Scientist: The target is a DUF1653 domain-containing protein: MPPVPGIYRHYKGALYEVLGSAQHSENEETLVVYRALYGEYGLWVRPLAMFTETVEQDGQTRPRFALEKAF

The starting nanobody, numbered sequentially like the target, is: EVQLQASGGGLVQAGGSLRLSCAASRSLSDMNFDGWYRQAPGKQRELVASIINGRLTMYPDSVKGRFAISRDNAENTVYLQMNSLKPEDTAVYYCNTLDESGDDFWGQGTQVTVSS

Predicted structure:
Amino acid sequence: MPPVPGIYRHYKGALYEVLGSAQHSENEETLVVYRALYGEYGLWVRPLAMFTETVEQDGQTRPRFALEKAF
Amino acid sequence: EVQLQASGGGLVQAGGSLRLSCAASRSLSDMNFDGWYRQAPGKQRELVASIINGRLTMYPDSVKGRFAISRDNAENTVYLQMNSLKPEDTAVYYCNTLDESGDDFWGQGTQVTVSS
Repeated sequence: MPPVPGIYRHYKGALYEVLGSAQHSENEETLVVYRALYGEYGLWVRPLAMFTETVEQDGQTRPRFALEKAF
Repeated sequence: EVQLQASGGGLVQAGGSLRLSCAASRSLSDMNFDGWYRQAPGKQRELVASIINGRLTMYPDSVKGRFAISRDNAENTVYLQMNSLKPEDTAVYYCNTLDESGDDFWGQGTQVTVSS
């Protein structure tokens, strides 16, 4: 399921805004469209599976991007 | 790929101070979220300081007022000043940086041991 629009927190603490999802016109891959809420406030895309992946740190599994507040 | 090297750890008595350094292999001007973490034996790695856009700092209550993170872009280095150290601060300290796409980089850790 594509991520809902909202504020997401990276497991290292940085905040991002998910704007929604897009389909790649050539291969139909679902891409999550999001913006960093720090730095240059850049707009990024990331394949759905990579956006929703978990990371393992010190025996604990955490989402790379966790929903903090849905819009 | 950014490579990070943490240094400056060591043995210090309670109440003492240490300054940790995290040197980056390339300019930090593209990396706008930097942090320090620590891991004591048998415990999970925990955030102890972060700095956003080289300016906005955040600390958990356990170290607030004692630890200070800073960044020097000319030196490609992130620092952690640790004051009023307690035995509970004993841990391996790790630095990290996060690019805006959400890919992240860790440094090797440096051991800090605070004796009573």

Colleague: All structures here, and all verdicts on binding, are computed rather than measured.

Scientist: The first candidate edits the binder's CDR3: Leu98 to Pro, Asp99 to Phe and Ser101 to Lys. What happens?

Colleague: The start has no reliable pose, so their contacts are unknown. The edits are predicted to be deleterious, and no pose emerges to explain why.

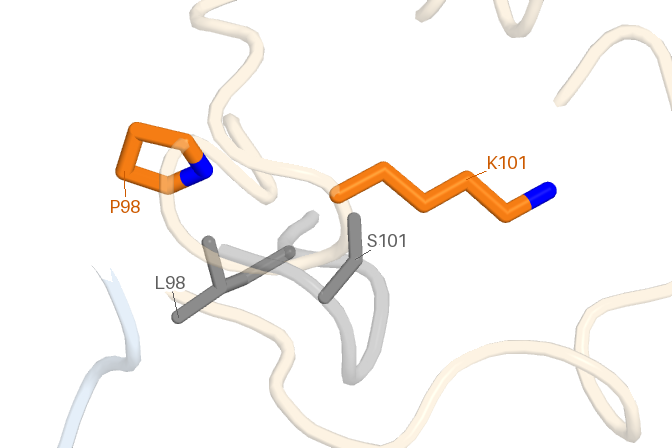
Leu98 to Pro and Ser101 to Lys, with old side chains gray, new ones orange, and no target residue (otherwise blue) close enough to draw. These views use one predicted model apiece and draw its polar contacts as dashes; some don't hold up in repeat predictions, and the text doesn't count them.

Scientist: What about Leu98 to Arg, Glu100 to Ser and Ser101 to Phe?

Colleague: Again there are no known contacts to start from. Predicted binding is weaker, and the pose stays unresolved.

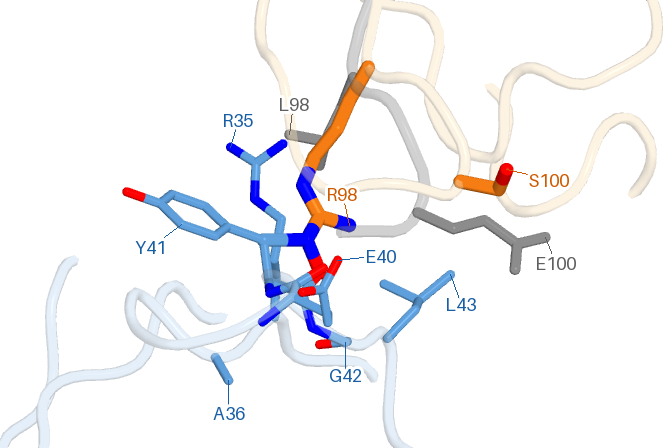
Glu100 to Ser and Leu98 to Arg, near target Arg35, Glu40 and Tyr41.

Scientist: And Leu28 to Ile in CDR1, with Ser101 to Gln and Asp103 to Asn?

Colleague: These positions also lack known partners. The set is predicted to be beneficial and becomes the running best. A pose appears: Gln101 packs against target Trp44 and hydrogen-bonds through its backbone to Tyr34 and Arg46, while Asn103 bonds to Arg46. Ile28 makes no lasting contact, so the CDR3 edits are the likelier cause.

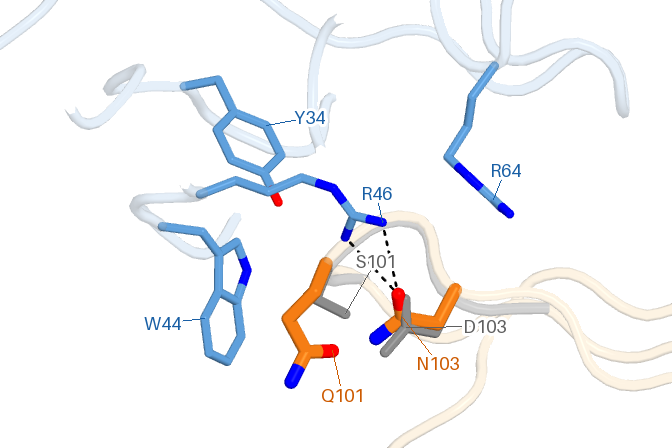
Ser101 to Gln and Asp103 to Asn, with target Tyr34, Trp44 and Arg46.

Scientist: From there, Asn53 to Gln in CDR2 and Asp104 to Tyr?

Colleague: Asn53 hydrogen-bonds to the target's Gly39 backbone. Asp104 lies against target His10 and Tyr11, bonds to Tyr11 and forms a salt bridge with Arg64. The pair is predicted to be severely damaging, leaving no dependable pose. Tyrosine cannot make that salt bridge, which may contribute.

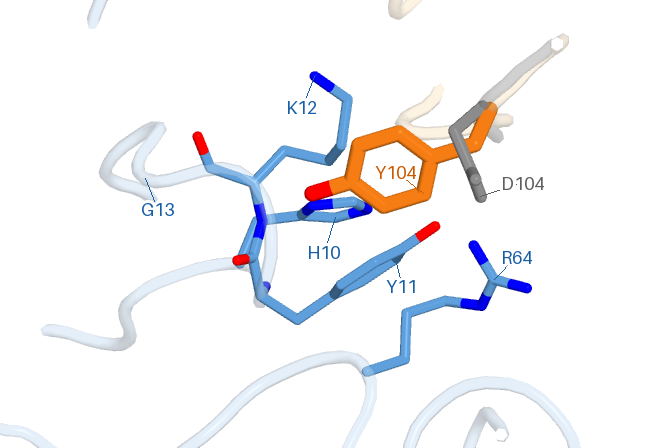
Asp104 to Tyr, with target His10, Tyr11 and Arg64.

Scientist: Next, Phe33 to Trp and Asp34 to Leu in CDR1, plus Asn96 to Ser in CDR3?

Colleague: Phe33 rests on target Gly13, Ala14 and Tyr38, Asp34 has no steady partner, and Asn96 grazes target Lys12. These edits are predicted to boost binding greatly and carry forward. Trp33 covers the same patch with a larger ring, Leu34 makes no steady contact, and Ser96 hydrogen-bonds to Lys12. Framework contacts also rearrange, so no single edit earns the credit.

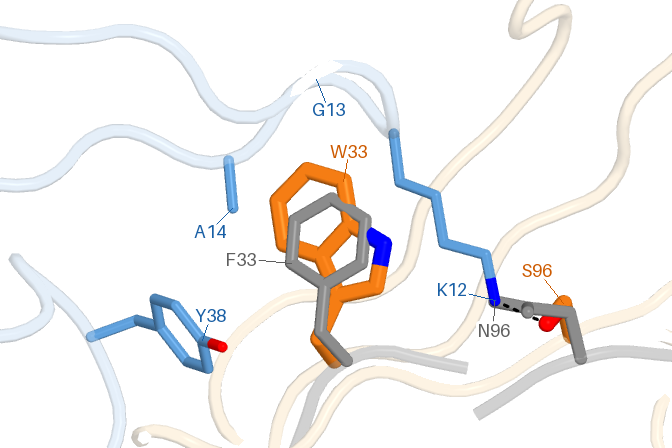
Phe33 to Trp and Asn96 to Ser, with target Lys12, Gly13, Ala14 and Tyr38.

Scientist: How do Ser96 to Gly and Glu100 to Leu fare?

Colleague: Ser96 has that Lys12 bond, and Glu100 lies along target Ala36, Tyr38, Gly39 and Glu40, bonding to the Glu40 backbone. Predicted binding is weaker. The pose shifts, Gly96 only brushes Lys12, and Leu100 retains just Ala36 and Tyr38. Losing both polar side chains is a plausible cause.

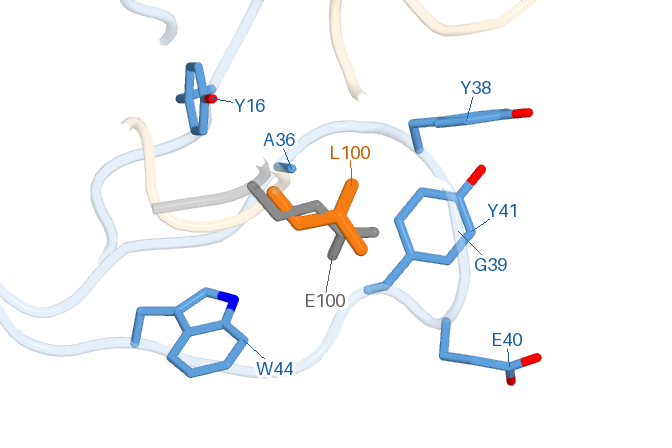
Glu100 to Leu, with target Ala36, Tyr38, Gly39 and Glu40.

Scientist: Suppose we try Ser96 to Asn and Phe105 to Leu?

Colleague: Both hydrogen-bond to target Lys12, Phe105 through its backbone. This is predicted to be highly deleterious, with no trustworthy pose. Asparagine only grazed Lys12 earlier, so it may fit less well than serine.

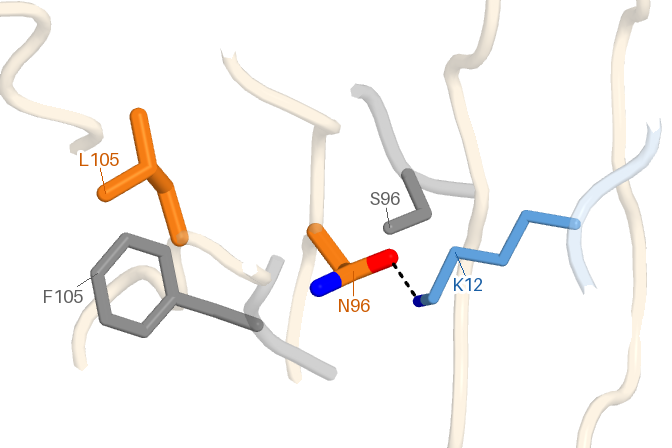
Ser96 to Asn and Phe105 to Leu, beside target Lys12.

Scientist: What of Gln101 to Leu, Asp104 to Glu and Phe105 to Tyr?

Colleague: Gln101 engages target Tyr34, Trp44 and Arg46. Asp104 bonds to Tyr11 and now bridges both Lys12 and Arg64, while Phe105 bonds to Lys12. Predicted binding is much weaker. In a shifted pose, Leu101 keeps its contacts, but Glu104 loses Arg64 and Tyr105 disengages. The acid's length may matter as well as its charge.

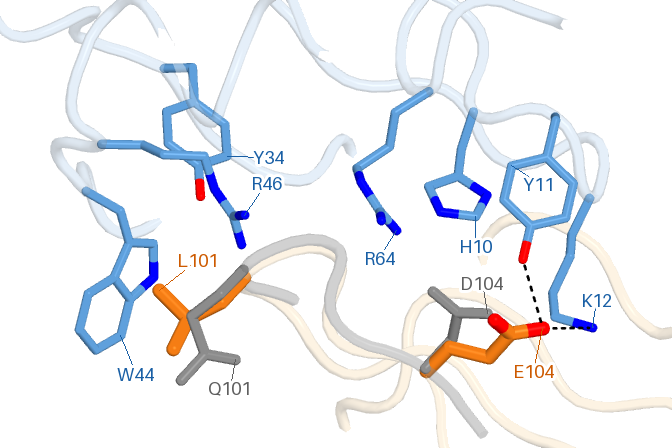
Gln101 to Leu and Asp104 to Glu, with target Tyr11, Lys12, Trp44 and Arg64.

Scientist: Then Ser96 to Tyr, Thr97 to Gln and Leu98 to Gln?

Colleague: Ser96 and the Thr97 backbone bond to target Lys12, and Leu98 sits against His10 and Lys12. The trio is predicted to diminish binding sharply, and the pose becomes uncertain. Tyrosine may crowd Lys12, while glutamine at 98 gives up hydrophobic packing.

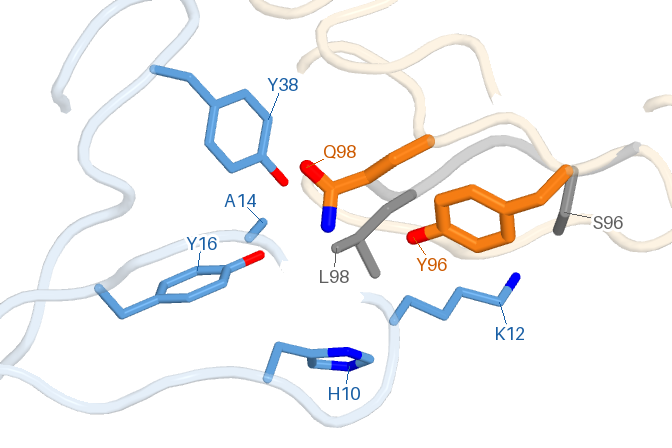
Leu98 to Gln and Ser96 to Tyr, with target His10 and Lys12.

Scientist: And Glu100 to Ala with Gln101 to Asp?

Colleague: Glu100 lines the target's loop around Tyr38, and Gln101 leans on its Trp44. The edits are predicted to be very damaging, without a credible pose. Both shorten side chains, probably sacrificing packing.

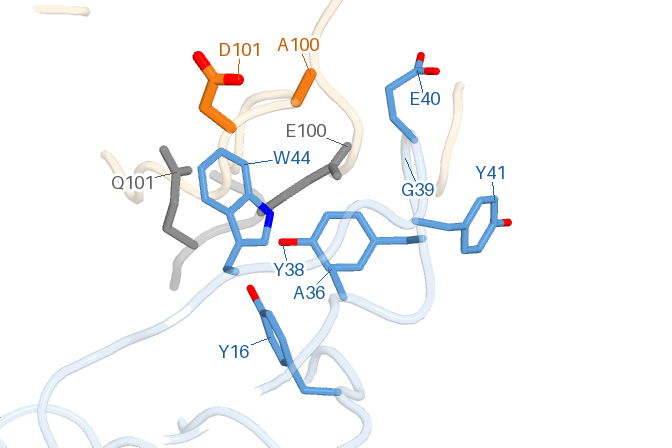
Glu100 to Ala and Gln101 to Asp, with target Tyr38, Glu40 and Trp44.

Scientist: How about Asn53 to Arg and Asp104 to Ser?

Colleague: Asn53 bonds to target Tyr41 and the Gly39 backbone, while Asp104 pairs with Lys12 and Arg64. Predicted binding is far weaker, and no clear pose remains. Removing an acid and adding a base plausibly suits this positively charged site poorly.

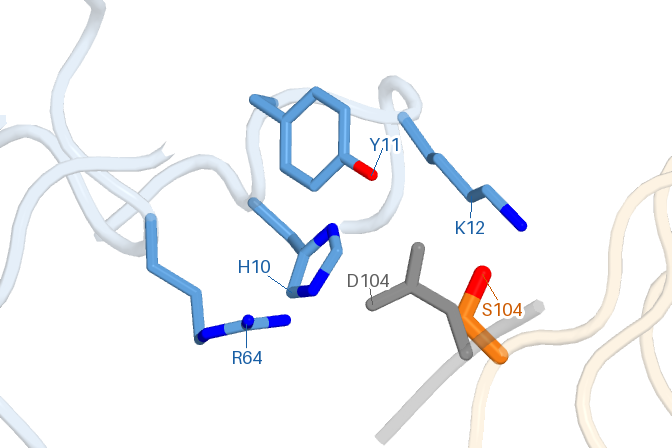
Asp104 to Ser, with target Tyr11, Lys12 and Arg64.

Scientist: What comes of Ser96 to Asp, Gly102 to Asp and Phe105 to Lys?

Colleague: Ser96 and Phe105 hold target Lys12, and Gly102's backbone bonds to His10, Tyr16 and Arg64. The set is predicted to be strongly deleterious. Asp96 does form a salt bridge with Lys12, and Asp102 with Arg46 and Arg64. But Lys105 disengages, and backbone bonds from binder positions 97, 99 and 102 vanish. The new charge pairs apparently cannot repay that loss.

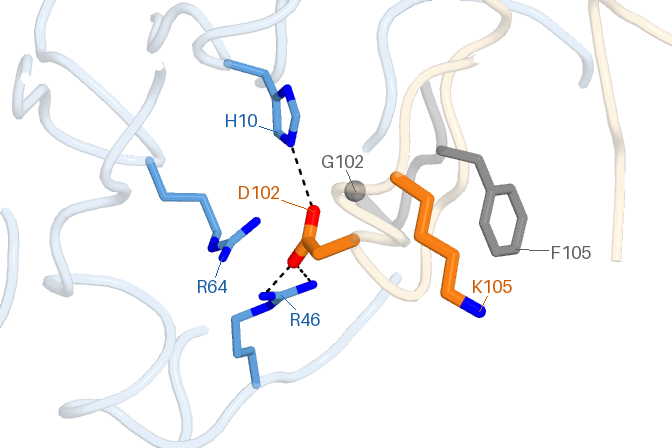
Gly102 to Asp and Phe105 to Lys, with target His10, Arg46 and Arg64.

Scientist: And Asn32 to Ser in CDR1, with Phe105 to Met?

Colleague: Asn32 nestles against target Tyr38 and Gly39, and Phe105 has its backbone bond to Lys12. These are predicted to diminish binding. Met105 keeps the bond, but Ser32 hardly reaches its neighbours and binder Leu98 slips off Lys12, suggesting looser packing.

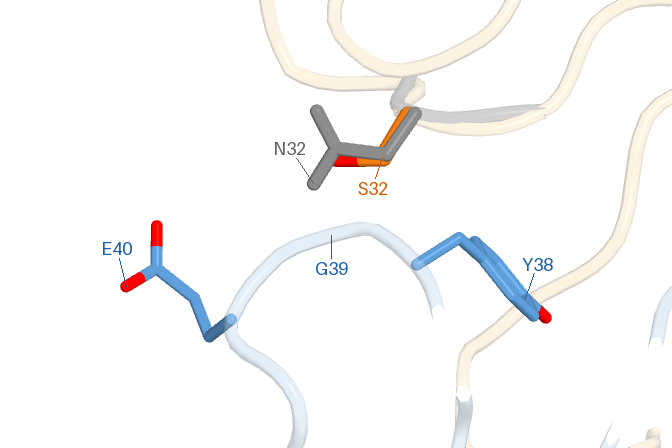
Asn32 to Ser, with target Tyr38, Gly39 and Glu40.

Scientist: What about Asp99 to Thr, Gly102 to Phe and Asp104 to Arg?

Colleague: Asp99's backbone bonds to target Tyr16 and Tyr38, Gly102's to His10, Tyr16 and Arg64, and Asp104 makes its salt bridges. Predicted binding is much weaker, with no settled pose. Phenylalanine may not fit where glycine does, and arginine would face like charges.

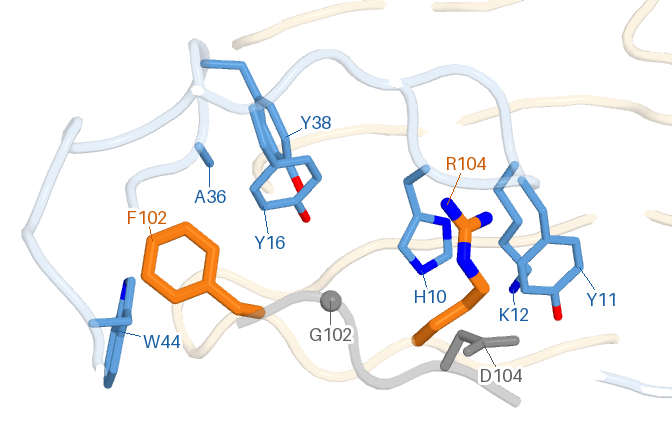
Gly102 to Phe and Asp104 to Arg, with target His10, Tyr11, Lys12 and Tyr16.

Scientist: Now Trp33 to Phe, Asn53 to Arg and Leu98 to Met?

Colleague: Trp33 covers target Gly13, Ala14 and Tyr38, Asn53 bonds to Gly39 and Tyr41, and Leu98 touches His10 and Lys12. The combination is predicted to be heavily damaging. No reliable pose survives to show which edit is responsible.

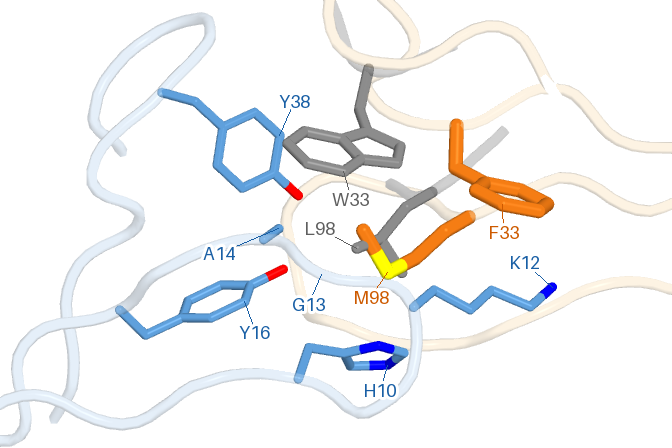
Leu98 to Met and Trp33 to Phe, with target His10, Lys12, Ala14 and Tyr38.

Scientist: And Asn32 to Leu with Leu98 to Met?

Colleague: Asn32 contacts target Tyr38 and Gly39, and Leu98 contacts His10 and Lys12. This pair is predicted to be advantageous, giving a new running best. Leu32 packs against Tyr38, and flexible Met98 also reaches Tyr16. Binder Trp33 leaves its patch to lie against Lys12 and bond to its backbone. Better hydrophobic fit may explain the gain, and the previous candidate's loss probably owed more to Phe33 or Arg53.

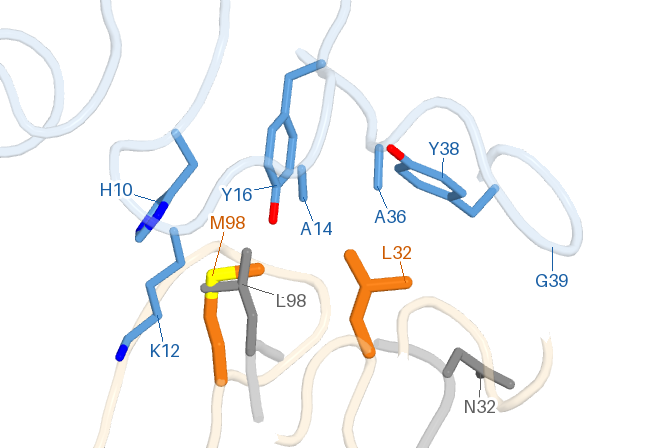
Leu98 to Met and Asn32 to Leu, with target His10, Lys12, Tyr16 and Tyr38.

Scientist: What about Asn53 to Arg, Glu100 to Ser and Asp104 to Ser?

Colleague: Asn53 now rests on target Tyr38. Glu100 packs against Trp44 and bonds through its backbone to Tyr16, and Asp104 holds Tyr11, Lys12 and Arg64. The edits are predicted to be markedly deleterious, and the pose is lost. Lost packing and charge pairing could both contribute.

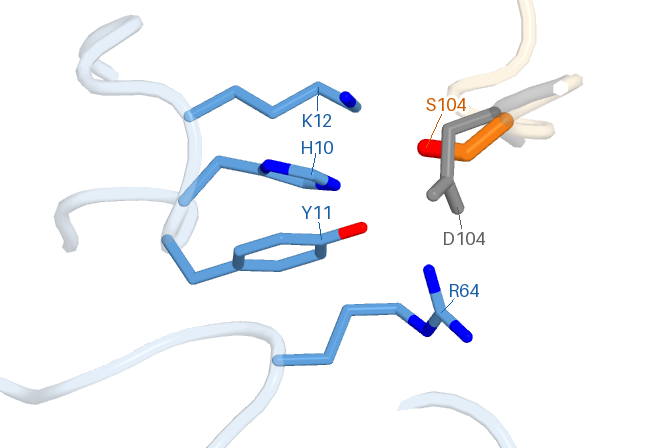
Asp104 to Ser, with target His10, Tyr11, Lys12 and Arg64.

Scientist: Which design is best overall?

Colleague: The one that adds Leu32 and Met98. Its predicted binding is far stronger than the start's, with moderate confidence in the interface: EVQLQASGGGLVQAGGSLRLSCAASRSISDMLWLGWYRQAPGKQRELVASIINGRLTMYPDSVKGRFAISRDNAENTVYLQMNSLKPEDTAVYYCSTMDEQGNDFWGQGTQVTVSS

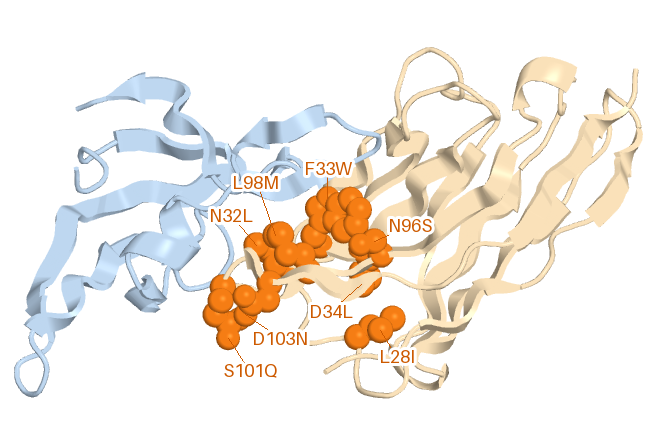
The final complex, with the target pale blue, the binder pale orange and side chains that differ from the start as orange spheres.

Scientist: So what does this target want from a binder?

Colleague: The predictions favor a CDR3 whose backbone at positions 100 to 102 hydrogen-bonds to target His10, Tyr16, Tyr34 and Arg46. That goes with long side chains at 100 and 101 against target Trp44, glycine at 102, and Asn103 bonding to Arg46. The short acid Asp104 pairs with target Arg64 and bonds to Tyr11.

Around target Lys12, they favor a small hydroxyl at binder position 96 and packing from Trp33, Met98 and framework Trp106. Binder Leu32, Ile52 and Asn53 cover target Tyr38, while framework Gln39 and Arg45 bond to target Asp58.

They disfavor replacing Asp104, Ser96 once it is in place, or Phe105, as well as arginine at 53, side chains at 102, and salt bridges gained at the expense of backbone bonds. Every candidate combines edits, so these preferences remain inferences.